Fitting a nanobody to a Band 7 domain

How can one binder suit a surface where acidic and basic side chains sit beside hydrophobic patches and exposed backbone? Burying a polar group costs it water, so the binder must offer a partner in return. That is the problem on this Band 7 domain-containing protein from Dinophyceae, approached here with a nanobody. The structures and binding effects below may be plausible, but all are computed rather than measured.

Target: MASRYQRIVAWLQVTNNQKNLARFGGGMSFCVLTMMSMKRVTPGHVGLIEDWQGTLRPYIYDDSQLVLAIPFWHRLINMRLIPVKKRYIKEFKTKDGRDVEVRLVCRLQPKVHWIPEIYYKFGKDYGRGFLEKEASVDISEVVKTRTFAELISGTEDDVDAIAEEINQRIADACQFHKIKIAKDETSIVFLDPDDDDE

Starting nanobody: EVQLVESGGGLVQAGGSLRLSCAASGFTISGKLLYWYRQAPGKEREWVAAISSENLILYADSVKGRFTISRDNSKNTVYLQMNSLKPEDTAVYYCNVDDEESNEAGYGYWGQGTQVTVSS

This is the structural model for those sequences.
Amino acid sequence: MASRYQRIVAWLQVTNNQKNLARFGGGMSFCVLTMMSMKRVTPGHVGLIEDWQGTLRPYIYDDSQLVLAIPFWHRLINMRLIPVKKRYIKEFKTKDGRDVEVRLVCRLQPKVHWIPEIYYKFGKDYGRGFLEKEASVDISEVVKTRTFAELISGTEDDVDAIAEEINQRIADACQFHKIKIAKDETSIVFLDPDDDDE
Amino acid sequence: EVQLVESGGGLVQAGGSLRLSCAASGFTISGKLLYWYRQAPGKEREWVAAISSENLILYADSVKGRFTISRDNSKNTVYLQMNSLKPEDTAVYYCNVDDEESNEAGYGYWGQGTQVTVSS
């Protein structure tokens, strides 16, 4: 009886010490978790908080705030609001089956009120996502209707007309997806991929 | 006539302060995204600060904590308070106004610029 009672008391004291260690460790873990949860929005960007299920909070954060994003449950998504210059270089098939290198340079900006939808469509690097998913299709559809000679050896006026057709298709796609484009800064150049001067 | 006029630039010693103003005429700044840019001699124009119509405020990393952008819609004016100025802040400062609903990126109205010179 006394030894069972003494073991129960010792067990209760060990349990109480474990509770005190849990409180101390819990307090320290809470402080560390809180500090790890404090995030800042990247300069020139706005912040979105995405939970682990992919649902965005209904608020857009600026870079003047510390944002609470709990590790593993929340993610801070930085979406650039300031216009960004993007360069897109890919080879496309011409009508006659030859490869032409197309170099696109443009300046893009999201419409502020549409940033969450742009994120869902194209990701946090929306410019790259848009160019890879939408602009590439517009370029391909125009290039596949032209011969290699039309693009590389054509007159300046004829090549400029082809480039403007692509520019207009890209501008229309931007408008549809609520992405702003600087039309007068858009540059589209056609190059022979086998030219060593490149 | 649509016009942006920057003012408040000048010569200041390092560690000093300046307040830039950009007054808009011919349109309202309500509903617009407002920027400050700067261009040092021989360098590309670089973004400094932005404020949205809903007062989302953004700063370039090089000026954060030292510069403050604000807007006063009743005076149709945007401000840039520049504190703790450094010689590398020497540039022509431009304000820019962009319609948030426009399809054209970064090409609203530009001002003529105001010179800021920070001596060491």

Numbering runs sequentially along each chain, without an antibody scheme. Each mutant is made from and compared with the incumbent, the best design so far.

Up, down or flat: what is predicted for binding after Y35D and E101S? The binder's Tyr35, in CDR1, rests on target Ile82 and Pro83 and hydrogen-bonds to Gln109; its Glu101, in CDR3, has a backbone hydrogen bond with target Lys111. Result: sharply down, with no reliable placement on the target. Trading an aromatic ring for a short acid beside hydrophobic residues may be costly, though either replacement could be responsible.

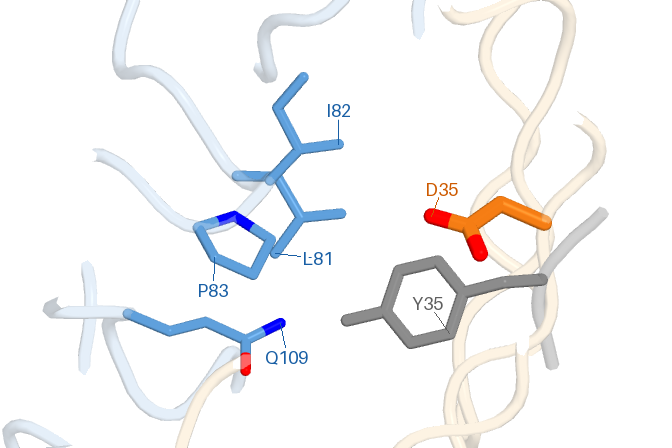
Y35D near target Ile82, Pro83 and Gln109, with the old side chain gray, the new one orange and target residues blue. Here and below, any dashes link polar atoms that lie close in one sampled model; the description keeps to bonds found in a majority of the models.

Can a mutant with N103F and G106D out-bind the incumbent in the model? In CDR3, Asn103 hydrogen-bonds to target Lys111, touches Gln175 and pairs backbones with Ile181. Gly106 makes a backbone hydrogen bond with target Gln109. Result: no, it falls far short, and its position is uncertain. Phenylalanine's ring cannot replace the amide's hydrogen bond, and aspartate may crowd the glycine's place.

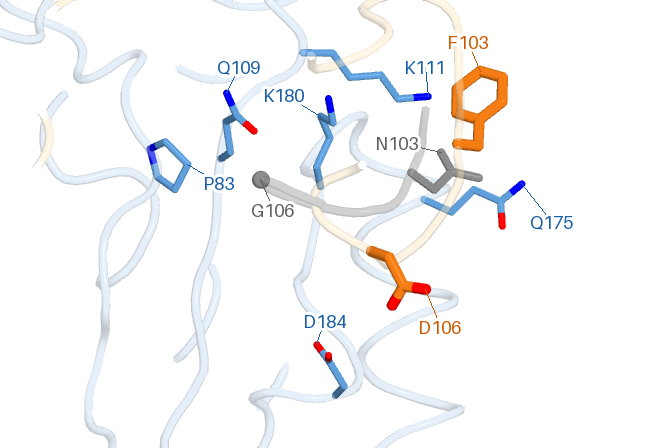
N103F and G106D laid onto the earlier pose, near target Gln109, Lys111 and Gln175.

Could S102D, N103S and A105N give a tighter predicted hold? Besides Asn103, these alter CDR3's Ser102, which grazes target Lys111 and Lys180, and Ala105, which nestles against target residues 180 to 182 and pairs backbones with Ile181. Result: no, a much looser hold, without a dependable pose. Serine may be too short at 103, or asparagine too polar at 105.

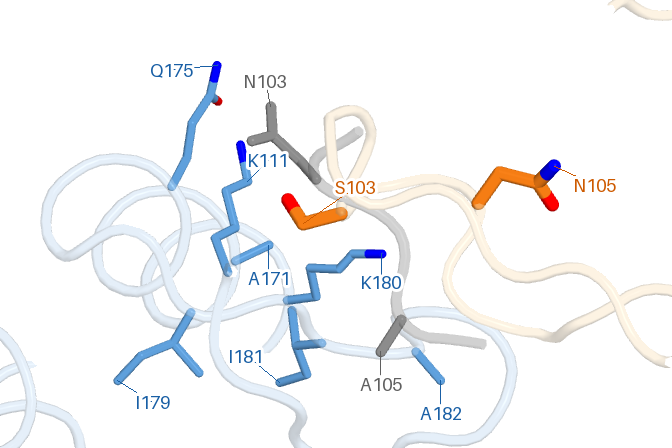
N103S and A105N among target Lys111, Gln175, Lys180 and Ile181.

Which way does predicted affinity move with Y35T, E101K and N103S? These revisit the binder's contacts with target Ile82, Pro83, Gln109, Lys111 and Gln175. Result: steeply downward, with no convincing complex. Losing the ring, shortening residue 103 and putting a positive charge near target Lys111 are all possible causes.

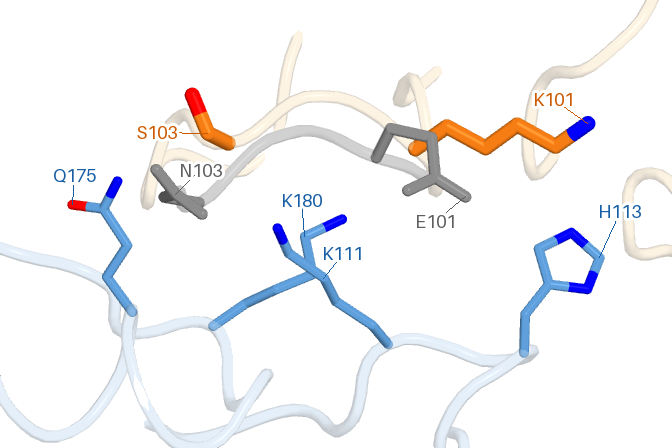
N103S and E101K laid onto the earlier pose, near target Lys111, His113 and Gln175.

How would modelled binding shift with N103D and A105V? The binder's Asn103 and Ala105 both pair with the backbone of target Ile181. Result: it would probably not shift, so the starting design stays. Both pairings survive, Asp103 forms a salt bridge with target Lys111, and Val105 also reaches target Pro83, Arg107 and Leu108. The added contacts do not explain the tie.

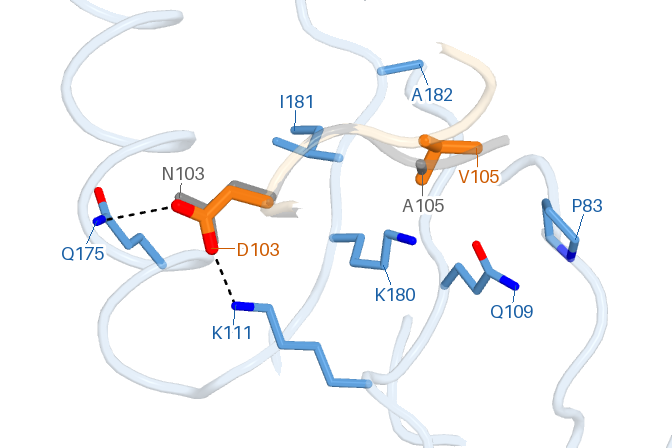
A105V and N103D near target Pro83, Lys111, Gln175 and Ile181.

Does predicted binding go up, down or stay flat after D98S and D99G? Both CDR3 aspartates engage target Lys180, Asp98 through a salt bridge and Asp99 through a backbone hydrogen bond. Result: far down, and the binder cannot be placed with confidence. Removing negative charge beside the lysine is a likely cause, and glycine may also loosen the loop.

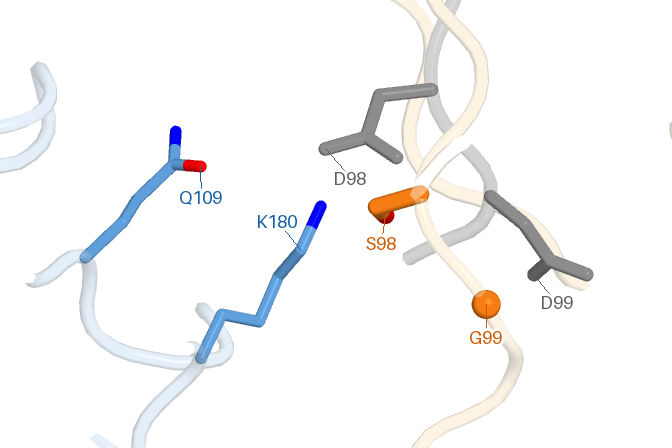
D98S and D99G beside target Gln109 and Lys180.

Is a mutant with N103D and E104D expected to out-bind the incumbent? The binder's Asn103 meets target Lys111 with a neutral amide, while its Glu104 lies near a like charge, target Asp184. Result: yes, and it becomes the incumbent. Asp103 makes the salt bridge to Lys111 and keeps its bonds to target Gln175 and Ile181. Asp104 only brushes target residues 180 to 183. Better charge pairing and less repulsion may both contribute.

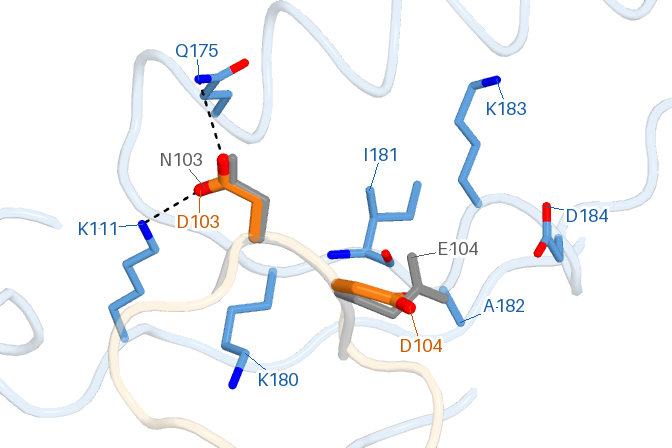
N103D and E104D near target Lys111, Gln175, Lys183 and Asp184.

Could D104Y and A105V tighten the modelled hold? The binder's Asp104 makes little contact, while its Ala105 now has backbone hydrogen bonds with target Arg107 and Ile181. Result: no, a looser hold. Tyr104 leans on target Ile181 and Lys183, and Val105 reaches Pro83, but the bond to Arg107 disappears, as does binder Tyr107's contact with that arginine. Those losses, or the missing acid, may outweigh the new packing.

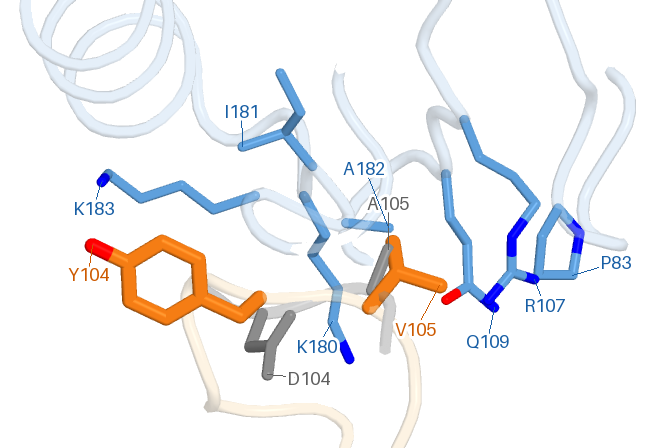
A105V and D104Y near target Pro83, Arg107, Ile181 and Lys183.

Where does computed affinity move with I57H and Y59H? In CDR2, Ile57 and Tyr59 make only backbone hydrogen bonds, with target Asp62 and Asp63 respectively. Result: upward, and both replacements are kept. The old bonds remain, His57 pairs backbones with Asp63, and His59 adds a side-chain hydrogen bond to it. Although binder Leu58 loses touch with Asp62, histidine's hydrogen-bond donors seem to suit this acidic loop.

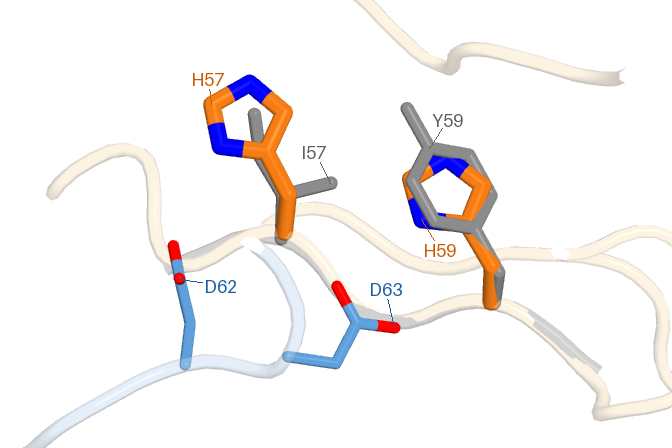
I57H and Y59H facing target Asp62 and Asp63.

How would predicted binding respond to E54D, N55P and A105V? In CDR2, Glu54 touches and hydrogen-bonds to target His113, and Asn55 skims target Asp62; Ala105 retains its backbone bonds. Result: it would probably strengthen, and all three carry forward. Asp54 keeps the His113 bond and Pro55 remains peripheral. Val105 gains target Pro83 but gives up the bonds to Arg107 and Ile181. Proline may stiffen CDR2, but the contacts give no clear explanation, and valine has now accompanied a tie, a loss and a gain.

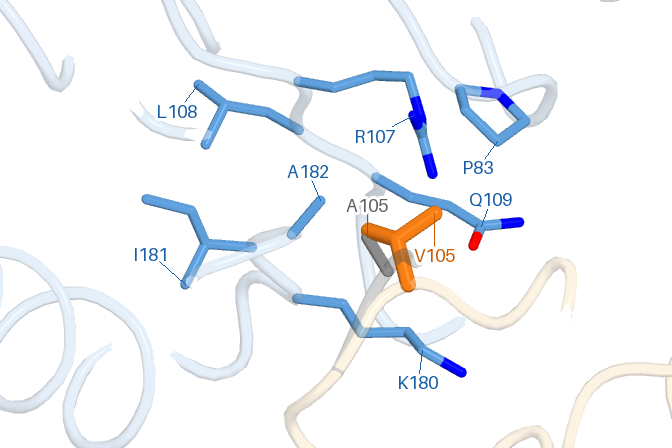
A105V among target Pro83, Arg107, Lys180, Ile181 and Ala182.

Up, down or flat: what does the model expect of D54E, V105D and Y107F? The binder's Asp54 bonds to target His113, its Val105 fits against target Pro83 and residues 180 to 182, and its Tyr107 lies on target Arg107. Result: far down. Glu54 keeps its bond, but Asp105 shifts to target Lys183, and Phe107 takes over much of the valine's patch. Binder residues 101 and 103 lose backbone bonds with target Lys111 and Ile181. A charge at the largely nonpolar spot probably displaces CDR3.

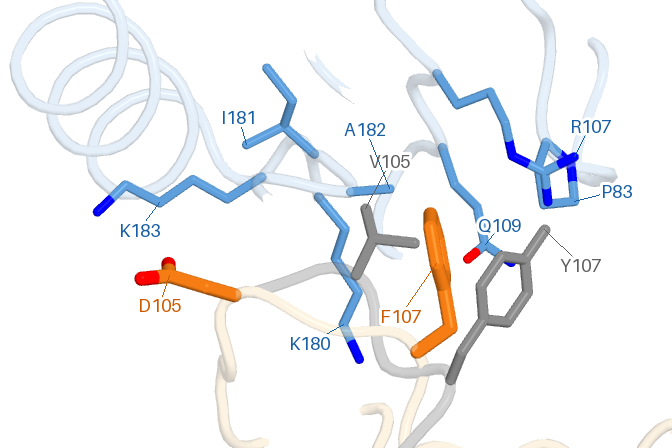
V105D and Y107F near target Pro83, Arg107, Ile181 and Lys183, with the old binder laid onto the new pose.

Can L58F and S102L beat the incumbent's predicted binding? CDR2's Leu58 sits against target Gly44, His45, Leu81 and Ile82, while binder Ser102 hardly meets Lys111 and Lys180. Result: no, the mutant falls far short and has no trustworthy pose. The ring may overfill the leucine's niche, though an effect of Leu102 cannot be excluded.

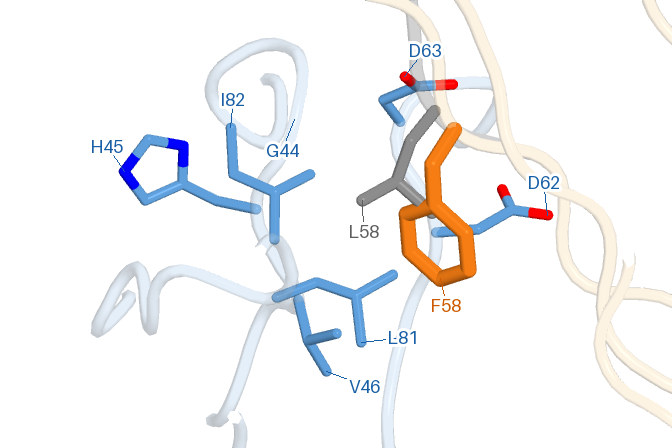
L58F beside target Gly44, His45, Leu81 and Ile82.

Might H59L and E100Q give a tighter computed hold? The binder's His59 hydrogen-bonds to target Asp63, and its Glu100 rests on target Val112. Result: no, a far looser one. Leu59 keeps only the backbone bond, and binder Glu101 loses its bond with target Lys111. Gln100 gains a bond to Val112's backbone, and binder Asp98 one to target Gln109, but these apparently cannot offset losing the histidine, a negative charge, or both.

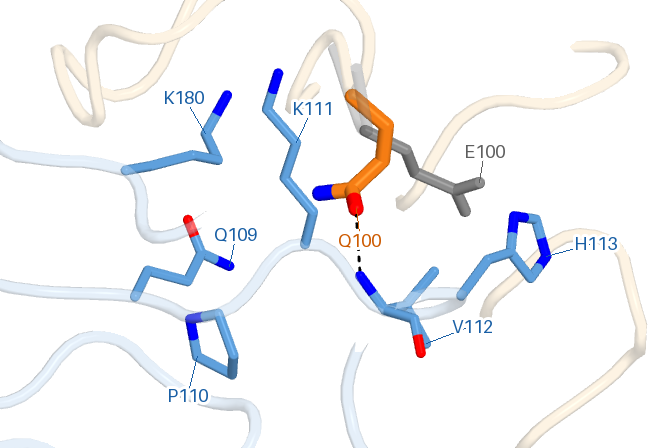
E100Q near target Lys111, Val112 and His113.

In which direction does predicted affinity go with H57I, H59Y and E101D? The binder's histidines now both use their side chains to bond to target Asp62 and Asp63, and its Glu101 touches target Trp114. Result: downward. The restored residues keep only backbone bonds, Asp101 misses Trp114, and binder Tyr107 leaves target Arg107. This supports the histidine pair's value, although E101D may share the cost.

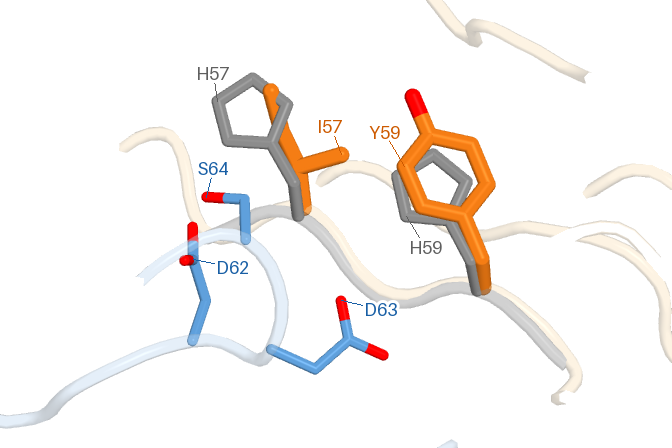
H57I and H59Y beside target Asp62, Asp63 and Ser64.

How would modelled binding change with E101Y, S102E and D104M? The binder's Glu101 contacts target Lys111 and Trp114, while its Ser102 and Asp104 make only glancing contact. Result: it would likely weaken. Tyr101 keeps those contacts and bonds to target His113, as does binder Glu100, but Asp54 loses its His113 bond. Glu102 and Met104 remain marginal. The lost bond or the reduced negative charge may be responsible.

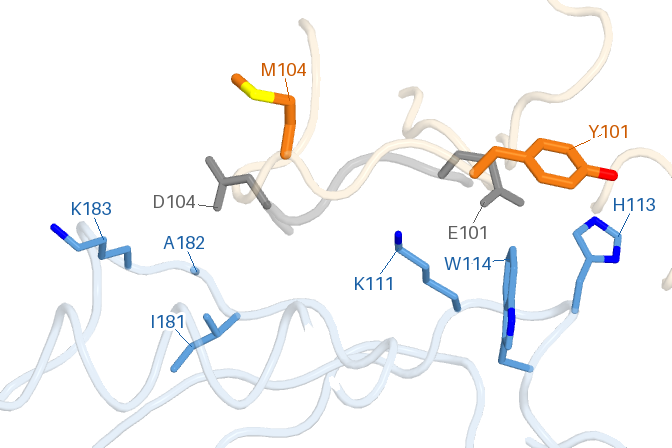
E101Y and D104M near target Lys111, His113, Trp114 and Lys183.

The best design overall carries E54D, N55P, I57H, Y59H, N103D, E104D and A105V. It is predicted to bind far better than the start, with a confidently modelled interface.

Final nanobody: EVQLVESGGGLVQAGGSLRLSCAASGFTISGKLLYWYRQAPGKEREWVAAISSDPLHLHADSVKGRFTISRDNSKNTVYLQMNSLKPEDTAVYYCNVDDEESDDVGYGYWGQGTQVTVSS

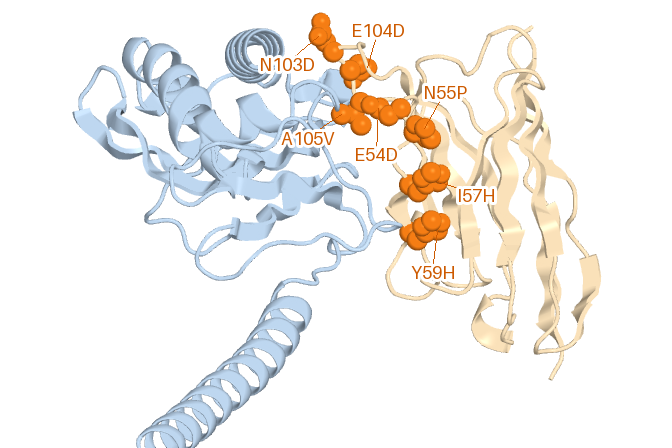
The final complex, with the target pale blue, the binder pale orange and side chains that differ from the start as orange spheres.

What, then, does this target want? The predictions favor an acidic CDR3, with Asp98 facing target Lys180 and Asp103 meeting target Lys111 and Gln175 while pairing backbones with Ile181. In CDR2 they favor histidines at 57 and 59 for target Asp62 and Asp63, and an acid at 54 for His113. The binder's Trp47 and Leu58 cover the patch around target Gly44 and Ile82, its Tyr35 bonds to Gln109, and its position 105 suits a small nonpolar residue such as alanine or valine.

The predictions disfavor mutants that strip acids from CDR3, lose the ring at 35, enlarge residue 58 or put a polar side chain at 105. Because every replacement was tried in company, these remain inferences from combinations, and extra contacts alone do not promise better predicted binding.